Researcher: The target's chain ends in a phenylalanine, an aromatic ring on a short tail beyond the last helix. The protein is CsgA, a sigma-G-dependent, sporulation-specific acid-soluble spore protein from Virgibacillus.

Target sequence: MKVDGVKTIKHTLLYLRESLANYTKDELGLAIYQKIETQNYKTEEEFVQNLDAKEVDYLDSLLKEEINYANSAKDTIRTHQLNEIYELLF

Starting nanobody, numbered sequentially rather than by an antibody scheme: QVQLQESGGGSVQAGGSLTLSCAASGYTSSLSRSGWFRQAPGKENEGVAAISKISIRPTYADSVKGRFTISRDNAKDTVYLRMNSLKPEDTAIYYCASAERRAEYRGDYQYWGQGTQVTVSS

The predicted pose of the binder on its target:
């Protein structure tokens, strides 16, 4: 269900958080996960602007894999939501 | 519609420095990624450096890492390429390019400048 229409910023970060939950053993994965959990970002742009260079690189690799997986599973909603952040990294 | 204008090219001796500028005009608020490409005689067009409006991580071709620095001034809609320790192999026409979304490859870039010549003599 979308609270603010077709797409919301809250839903995009929740999809990312679900992916990151499997990567919290990694220092960078945990750091990004904790940013989503503890910060109240208004936009995906604001979230990305608060990542350092190592976090951006880590997230880029993670999202490339997770988007490929979601796409191959025909999960079109997850594919689109994750891609919203992926598009901002580079 | 976006227009890009390069400046700062010229001739320099090996070991010298140049800074290229790329001024963007038009609907620049839609731009997400900007980069520099170059074409040397007899060679294919290659990516040199790129930077995103949102993400702070610049990218560089291996051949220029440590020597070239890309930066942007969002207030002026201008992207810079500072080139230090220039080599004759850096001789090329340098092109500024921009895209409205994520861009990894030459084909992802939608807007291109006319190019500026950089010549490095030994």
């Amino acid at each position: 269900m979308k609270v603010d229409g077709v797409k919301t910023i809250k839903h995009t970060l929740l999809y990312l958080r679900e992916s990151l939950a499997n990567y919290t053993k990694d220092e960078l994965g945990l750091a990004i996960y904790q940013k989503i959990e503890t910060q109240n970002y208004k936009t995906e742009e604001e979230f990305v602007q608060n990542l350092d260079a190592k976090e951006v690189d880590y997230l880029d690799s993670l999202l490339k894999e997770e988007i490929n997986y979601a796409n191959s599973a025909k999960d079109t909603i997850r594919t689109h939501q994750l891609n919203e952040i992926y598009e901002l990294l580079f | 519609q976006v227009q890009l204008q390069e400046s700062g090219g010229g001739s320099v001796q090996a070991g010298g420095s140049l800074t290229l500028s790329c001024a963007a005009s038009g609907y620049t608020s839609s731009l997400s990624r900007s980069g520099w490409f170059r074409q040397a005689p007899g060679k294919e067009n290659e990516g040199v450096a790129a930077i995103s409006k949102i993400s702070i991580r610049p990218t560089y071709a291996d051949s220029v890492k440590g020597r070239f620095t890309i930066s942007r001034d969002n207030a002026k809609d201008t992207v810079y390429l500072r080139m230090n320790s220039l080599k004759p192999e850096d001789t090329a026409i340098y092109y500024c390019a921009s895209a409205e979304r994520r861009a990894e490859y030459r084909g992802d870039y939608q807007y291109w400048g006319q190019g500026t010549q950089v010549t490095v003599s030994s």

Where do the two meet?

Modeller: All structures and binding effects here are computed, with none measured. That phenylalanine, target F90, touches binder R33 in CDR1, R57 and T59 in CDR2, and R102 and A103 in CDR3. The rest of the site is helical.

Researcher: How would R33V, R57V and T59Y together change engagement with the target?

Modeller: They greatly weaken predicted engagement, so the starting design stays. All three original residues touch target F90, and R57 also forms a salt bridge with target D57, which valine cannot do. The variant has no reliable placement on the target, and this step cannot separate the edits.

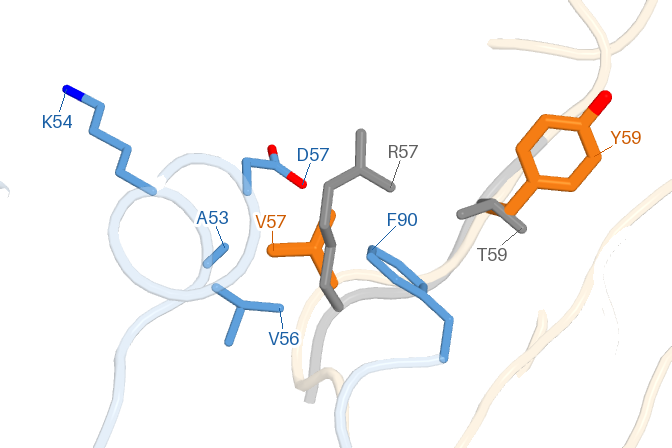
R57V and T59Y overlaid on the earlier pose near target A53, V56, D57 and F90, with old side chains gray, new ones orange and target residues blue. Here and below, any dashes link polar atoms that lie close in one sampled model; the description keeps to bonds found in a majority of the models.

Researcher: Does S52I, in CDR2, reduce affinity?

Modeller: Yes, predicted affinity falls sharply. The serine only grazes target L89 and F90, and with isoleucine the binding geometry becomes uncertain. What looks like a gap to fill may be too tight for a branched side chain.

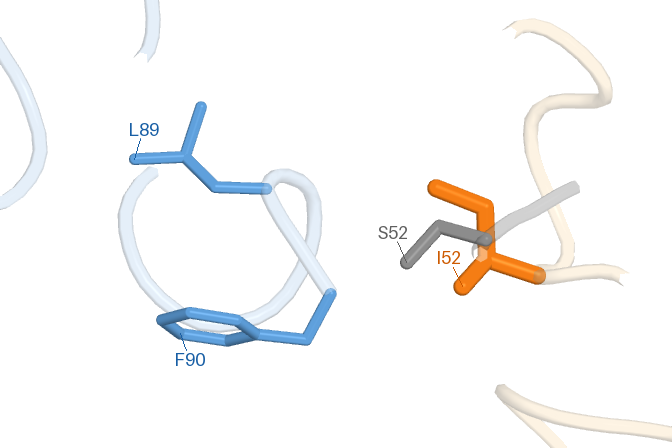
S52I beside target L89 and F90.

Researcher: True or false: relative to the starting design, S52V would favor binding.

Modeller: False; it is predicted to disfavor binding, though less severely than isoleucine. Again no dependable complex emerges. Valine is a carbon smaller, so the milder loss fits the idea of limited room beside target L89 and F90.

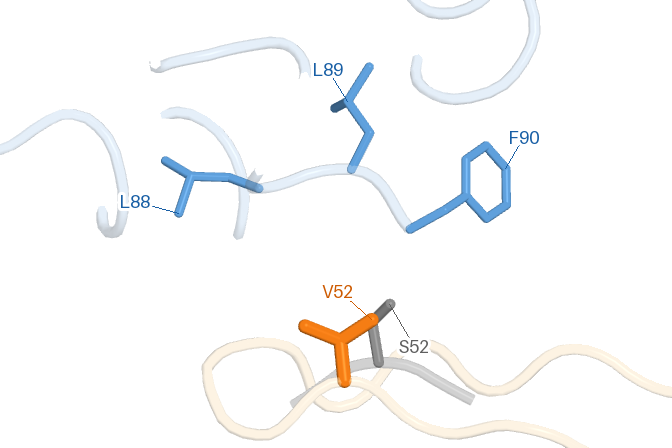
S52V near target L88, L89 and F90.

Researcher: Does R57V alone improve binding?

Modeller: No, it makes predicted binding much worse. The arginine lies against target A53, V56 and F90 while pairing with D57. Valine has neither the reach nor the charge, which probably explains why no convincing pose remains. This edit suffices for a large loss, though that does not clear its companions in the first step.

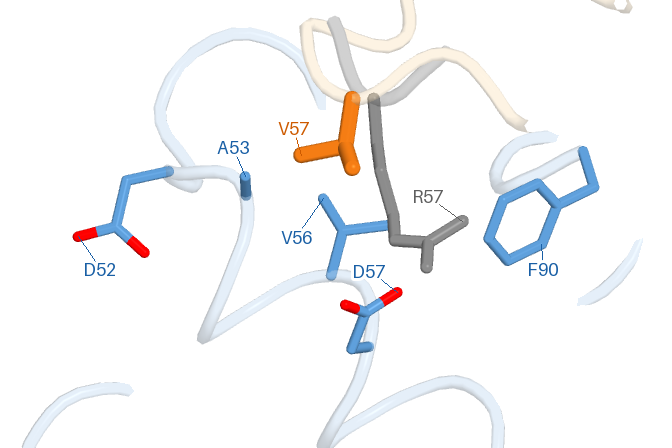
R57V overlaid on the earlier pose near target A53, V56, D57 and F90.

Researcher: Is a variant with R33Y, R57M and R102H expected to keep, gain or lose binding?

Modeller: It is likely to lose a great deal, and its position on the target is unresolved. Binder R102 normally forms a salt bridge with target D60, hydrogen-bonds to Y86 and E87, and rests against F90. Histidine is shorter and mostly neutral, while methionine at 57 cannot pair with target D57. Losing both salt bridges is a plausible cause, but tyrosine replacing R33 beside the ring may also contribute.

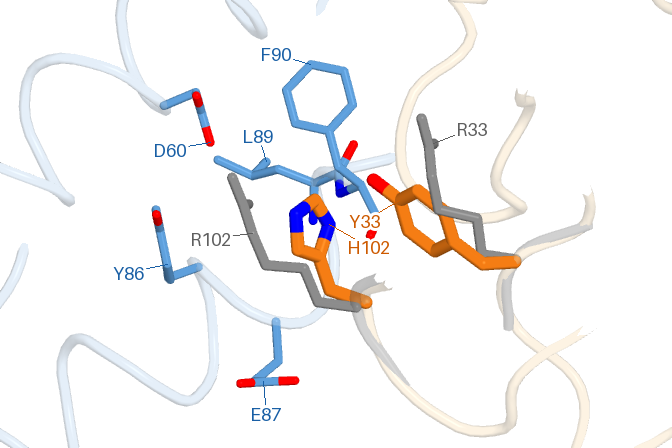
R102H and R33Y overlaid on the earlier pose near target D60, Y86, E87 and F90.

Researcher: What do S32L, S52A and I54V together do to engagement?

Modeller: They greatly strengthen predicted engagement, and this becomes the best design so far. In CDR1, S32 only brushes target E87, whereas L32 settles against L88. A52 sits against target F90, which the serine merely grazed. V54 keeps the isoleucine's contacts with target E45 and V48 and adds L88. Binder S55 also gains contact with target V56, while A103 loses its backbone hydrogen bond to F90. A closer hydrophobic fit around the target's tail seems to outweigh that loss, but no single edit can take the credit.

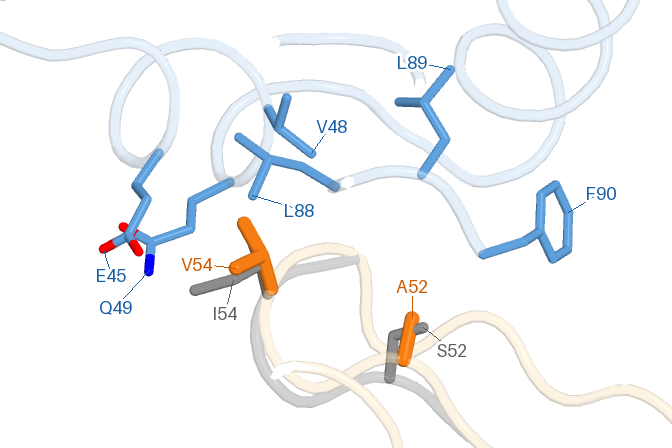
I54V and S52A among target E45, V48, L88, L89 and F90.

Researcher: On that new background, does R102K reduce affinity?

Modeller: Yes, predicted affinity drops steeply, and no trustworthy pose is found. Lysine keeps the positive charge, but lacks arginine's flat guanidinium group with its several hydrogen-bond donors. Engaging both target D60 and the Y86 backbone apparently takes more than charge.

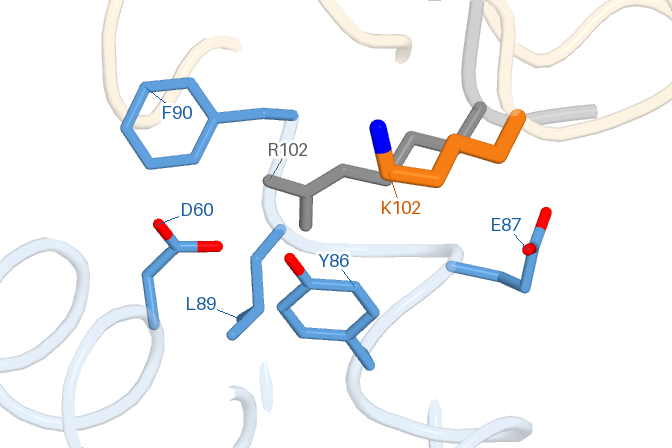
R102K overlaid on the earlier pose near target D60, Y86, E87 and F90.

Researcher: True or false: A52I, V54N and S55W together would favor binding.

Modeller: False; the prediction strongly disfavors them and leaves the complex ill defined. Isoleucine returns bulk to the spot beside target F90, asparagine puts a polar group by V48 and L88, and tryptophan replaces a serine that hydrogen-bonds to the L89 backbone. Any of these could be responsible.

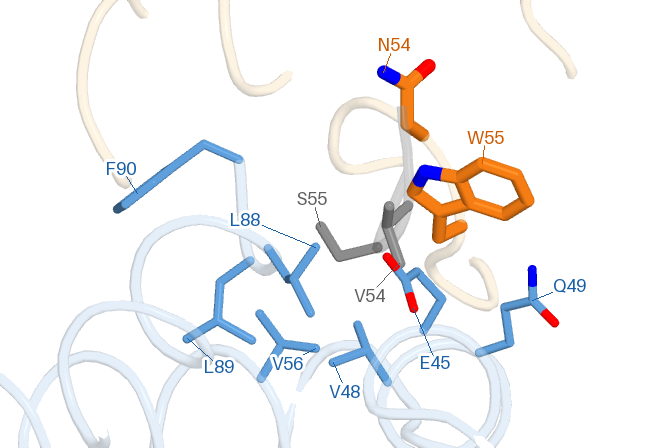
S55W and V54N near target E45, V48, V56, L88 and L89.

Researcher: Does V54A improve binding?

Modeller: No, modelled binding is far worse, with no reliable arrangement of the two chains. Valine spans target E45, V48 and L88, and alanine is probably too short to cover that patch. Since isoleucine also makes contact there, the position seems to need some hydrophobic bulk.

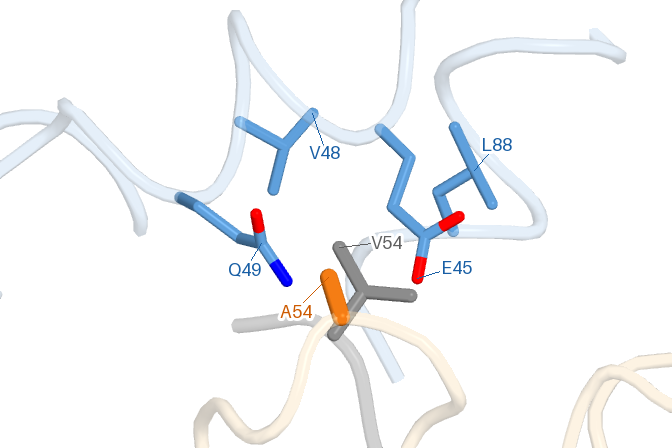
V54A facing target E45, V48 and L88.

Researcher: Should G107E, in CDR3, keep, gain or lose binding?

Modeller: It is likely to keep about the same binding. Neither glycine nor glutamate makes a lasting contact with the target, which may be why the added charge is tolerated. The edit is not carried forward.

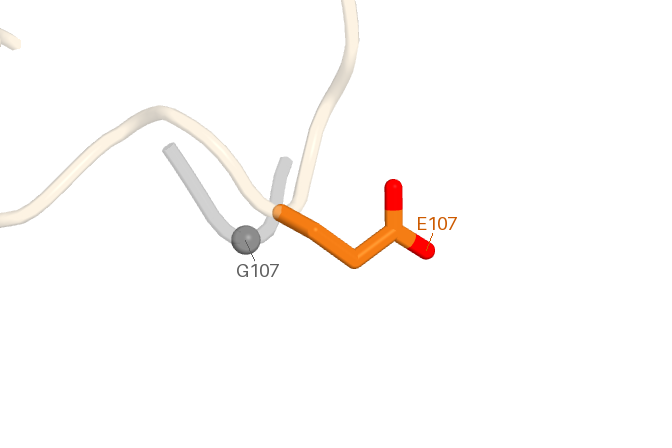
G107E, with no target residue close enough to be drawn.

Researcher: How would D108E, next door, change engagement?

Modeller: It strengthens predicted engagement and joins the best design so far. The edit keeps the charge and lengthens the side chain by one carbon. Neither residue touches the target consistently, so the contacts do not explain the gain.

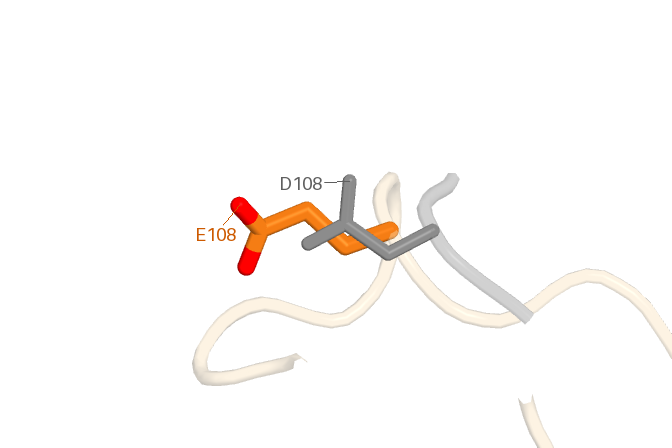
D108E, with no target residue close enough to be drawn.

Researcher: With E108 in place, does S55V reduce affinity?

Modeller: Yes, predicted affinity is much lower. Valine keeps the serine's contacts with target V56 and L89 and adds V48, and binder V54 now reaches Q49. But the hydrogen bond to the target's L89 backbone disappears. The extra packing apparently cannot repay covering a polar backbone group without giving it a partner.

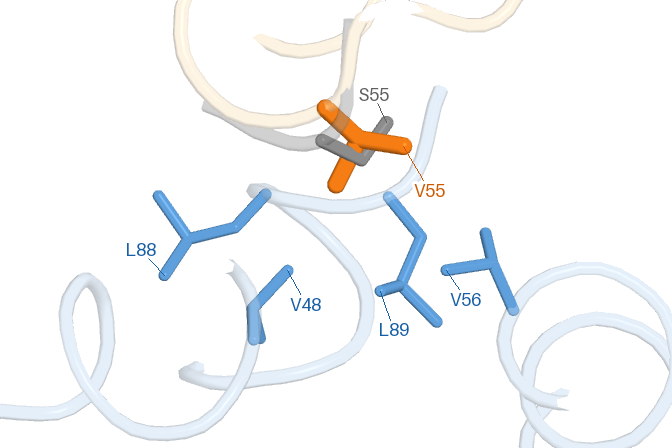
S55V among target V48, V56, L88 and L89.

Researcher: True or false: R33P would favor binding.

Modeller: False; it is expected to disfavor binding heavily, and the pose becomes uncertain. Arginine's long side chain lies against target F90. Proline cannot reach as far and also constrains the backbone, so either lost contact or a distorted CDR1 could explain the result.

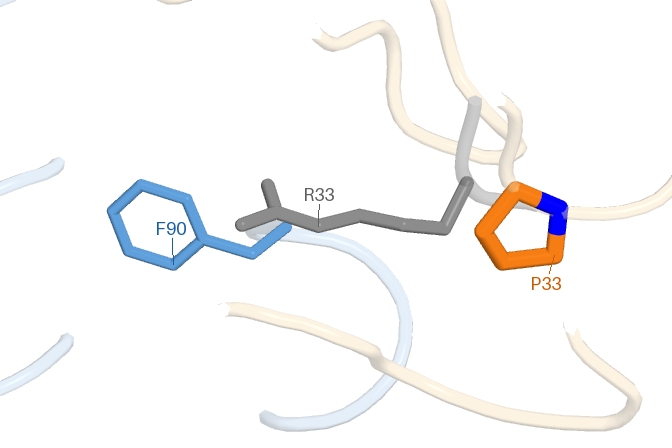
R33P beside target F90.

Researcher: Does R102L improve binding?

Modeller: No, predicted binding is much worse, without a credible pose. Leucine offers a hydrophobic surface for target Y86 and F90, but no salt bridge to D60 and no side-chain hydrogen bonds. Taken with lysine, this suggests that neither charge nor hydrophobicity alone replaces arginine.

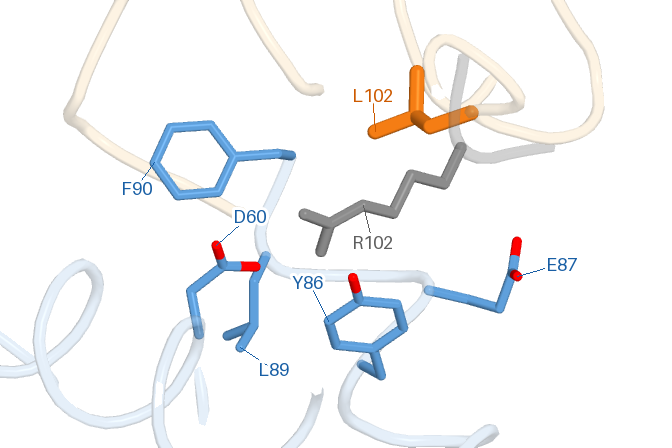
R102L overlaid on the earlier pose near target D60, Y86, E87 and F90.

Researcher: Is the S55E variant expected to keep, gain or lose binding?

Modeller: It is likely to lose much of it, and cannot be placed with any certainty. Glutamate brings a larger, charged group to the hydrophobic surroundings of target V56 and L89, and lacks serine's hydroxyl for bonding to the backbone. Together with valine, it points to a need for a small hydrogen-bond donor.

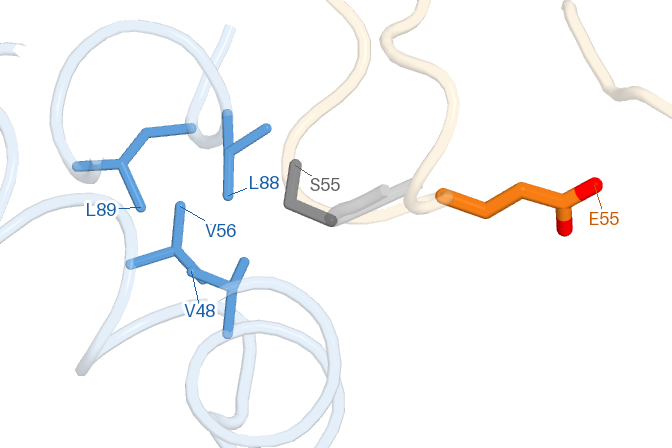
S55E overlaid on the earlier pose near target V48, V56, L88 and L89.

Researcher: How would I56G, in CDR2, change engagement?

Modeller: It strengthens predicted engagement and is carried forward. Neither residue has a persistent target contact, so the interface offers no direct explanation. Glycine might let the loop turn more easily between binder S55 and R57, but that is conjecture.

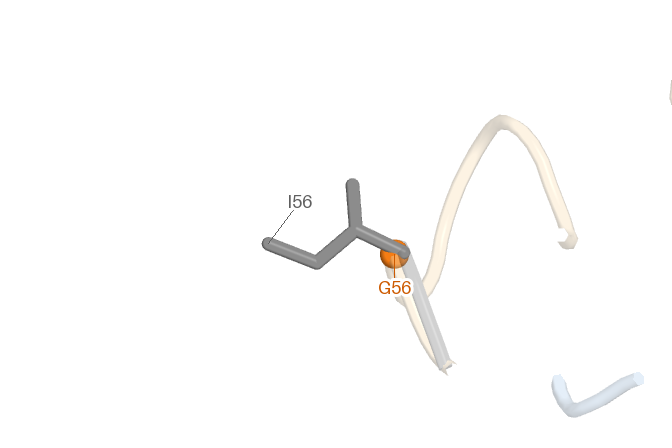
I56G, with no target residue close enough to be drawn.

Researcher: Which design comes out best overall?

Modeller: The one carrying S32L, S52A, I54V, I56G and D108E. Its predicted binding is far better than at the start, and its interface is modelled with confidence.

Final sequence: QVQLQESGGGSVQAGGSLTLSCAASGYTSSLLRSGWFRQAPGKENEGVAAIAKVSGRPTYADSVKGRFTISRDNAKDTVYLRMNSLKPEDTAIYYCASAERRAEYRGEYQYWGQGTQVTVSS

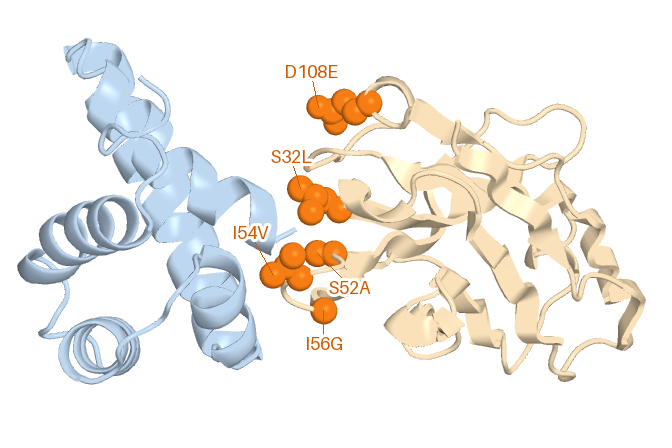
The whole final complex, with the target pale blue, the binder pale orange and side chains that differ from the start shown as orange spheres.

Researcher: What does this target want from a binder?

Modeller: The predictions favor enclosing target F90 with binder R33, A52, R57, T59 and R102. Two of those arginines also pair with the target's acids: R57 with D57, and R102 with D60 while hydrogen-bonding to the Y86 backbone. They favor a small residue at binder position 52, serine at 55 for the target's L89 backbone, and a medium hydrophobic side chain at 54 against V48 and L88. Leucine at 32 also meets target L88, though neither its contribution nor that of T59 is isolated. G56 and E108 help in the predictions without steady contacts.

They argue against branched bulk at 52, alanine at 54, proline at 33, and replacing the serine at 55 or the arginines at 57 and 102, even when a substitute adds contacts or keeps the charge.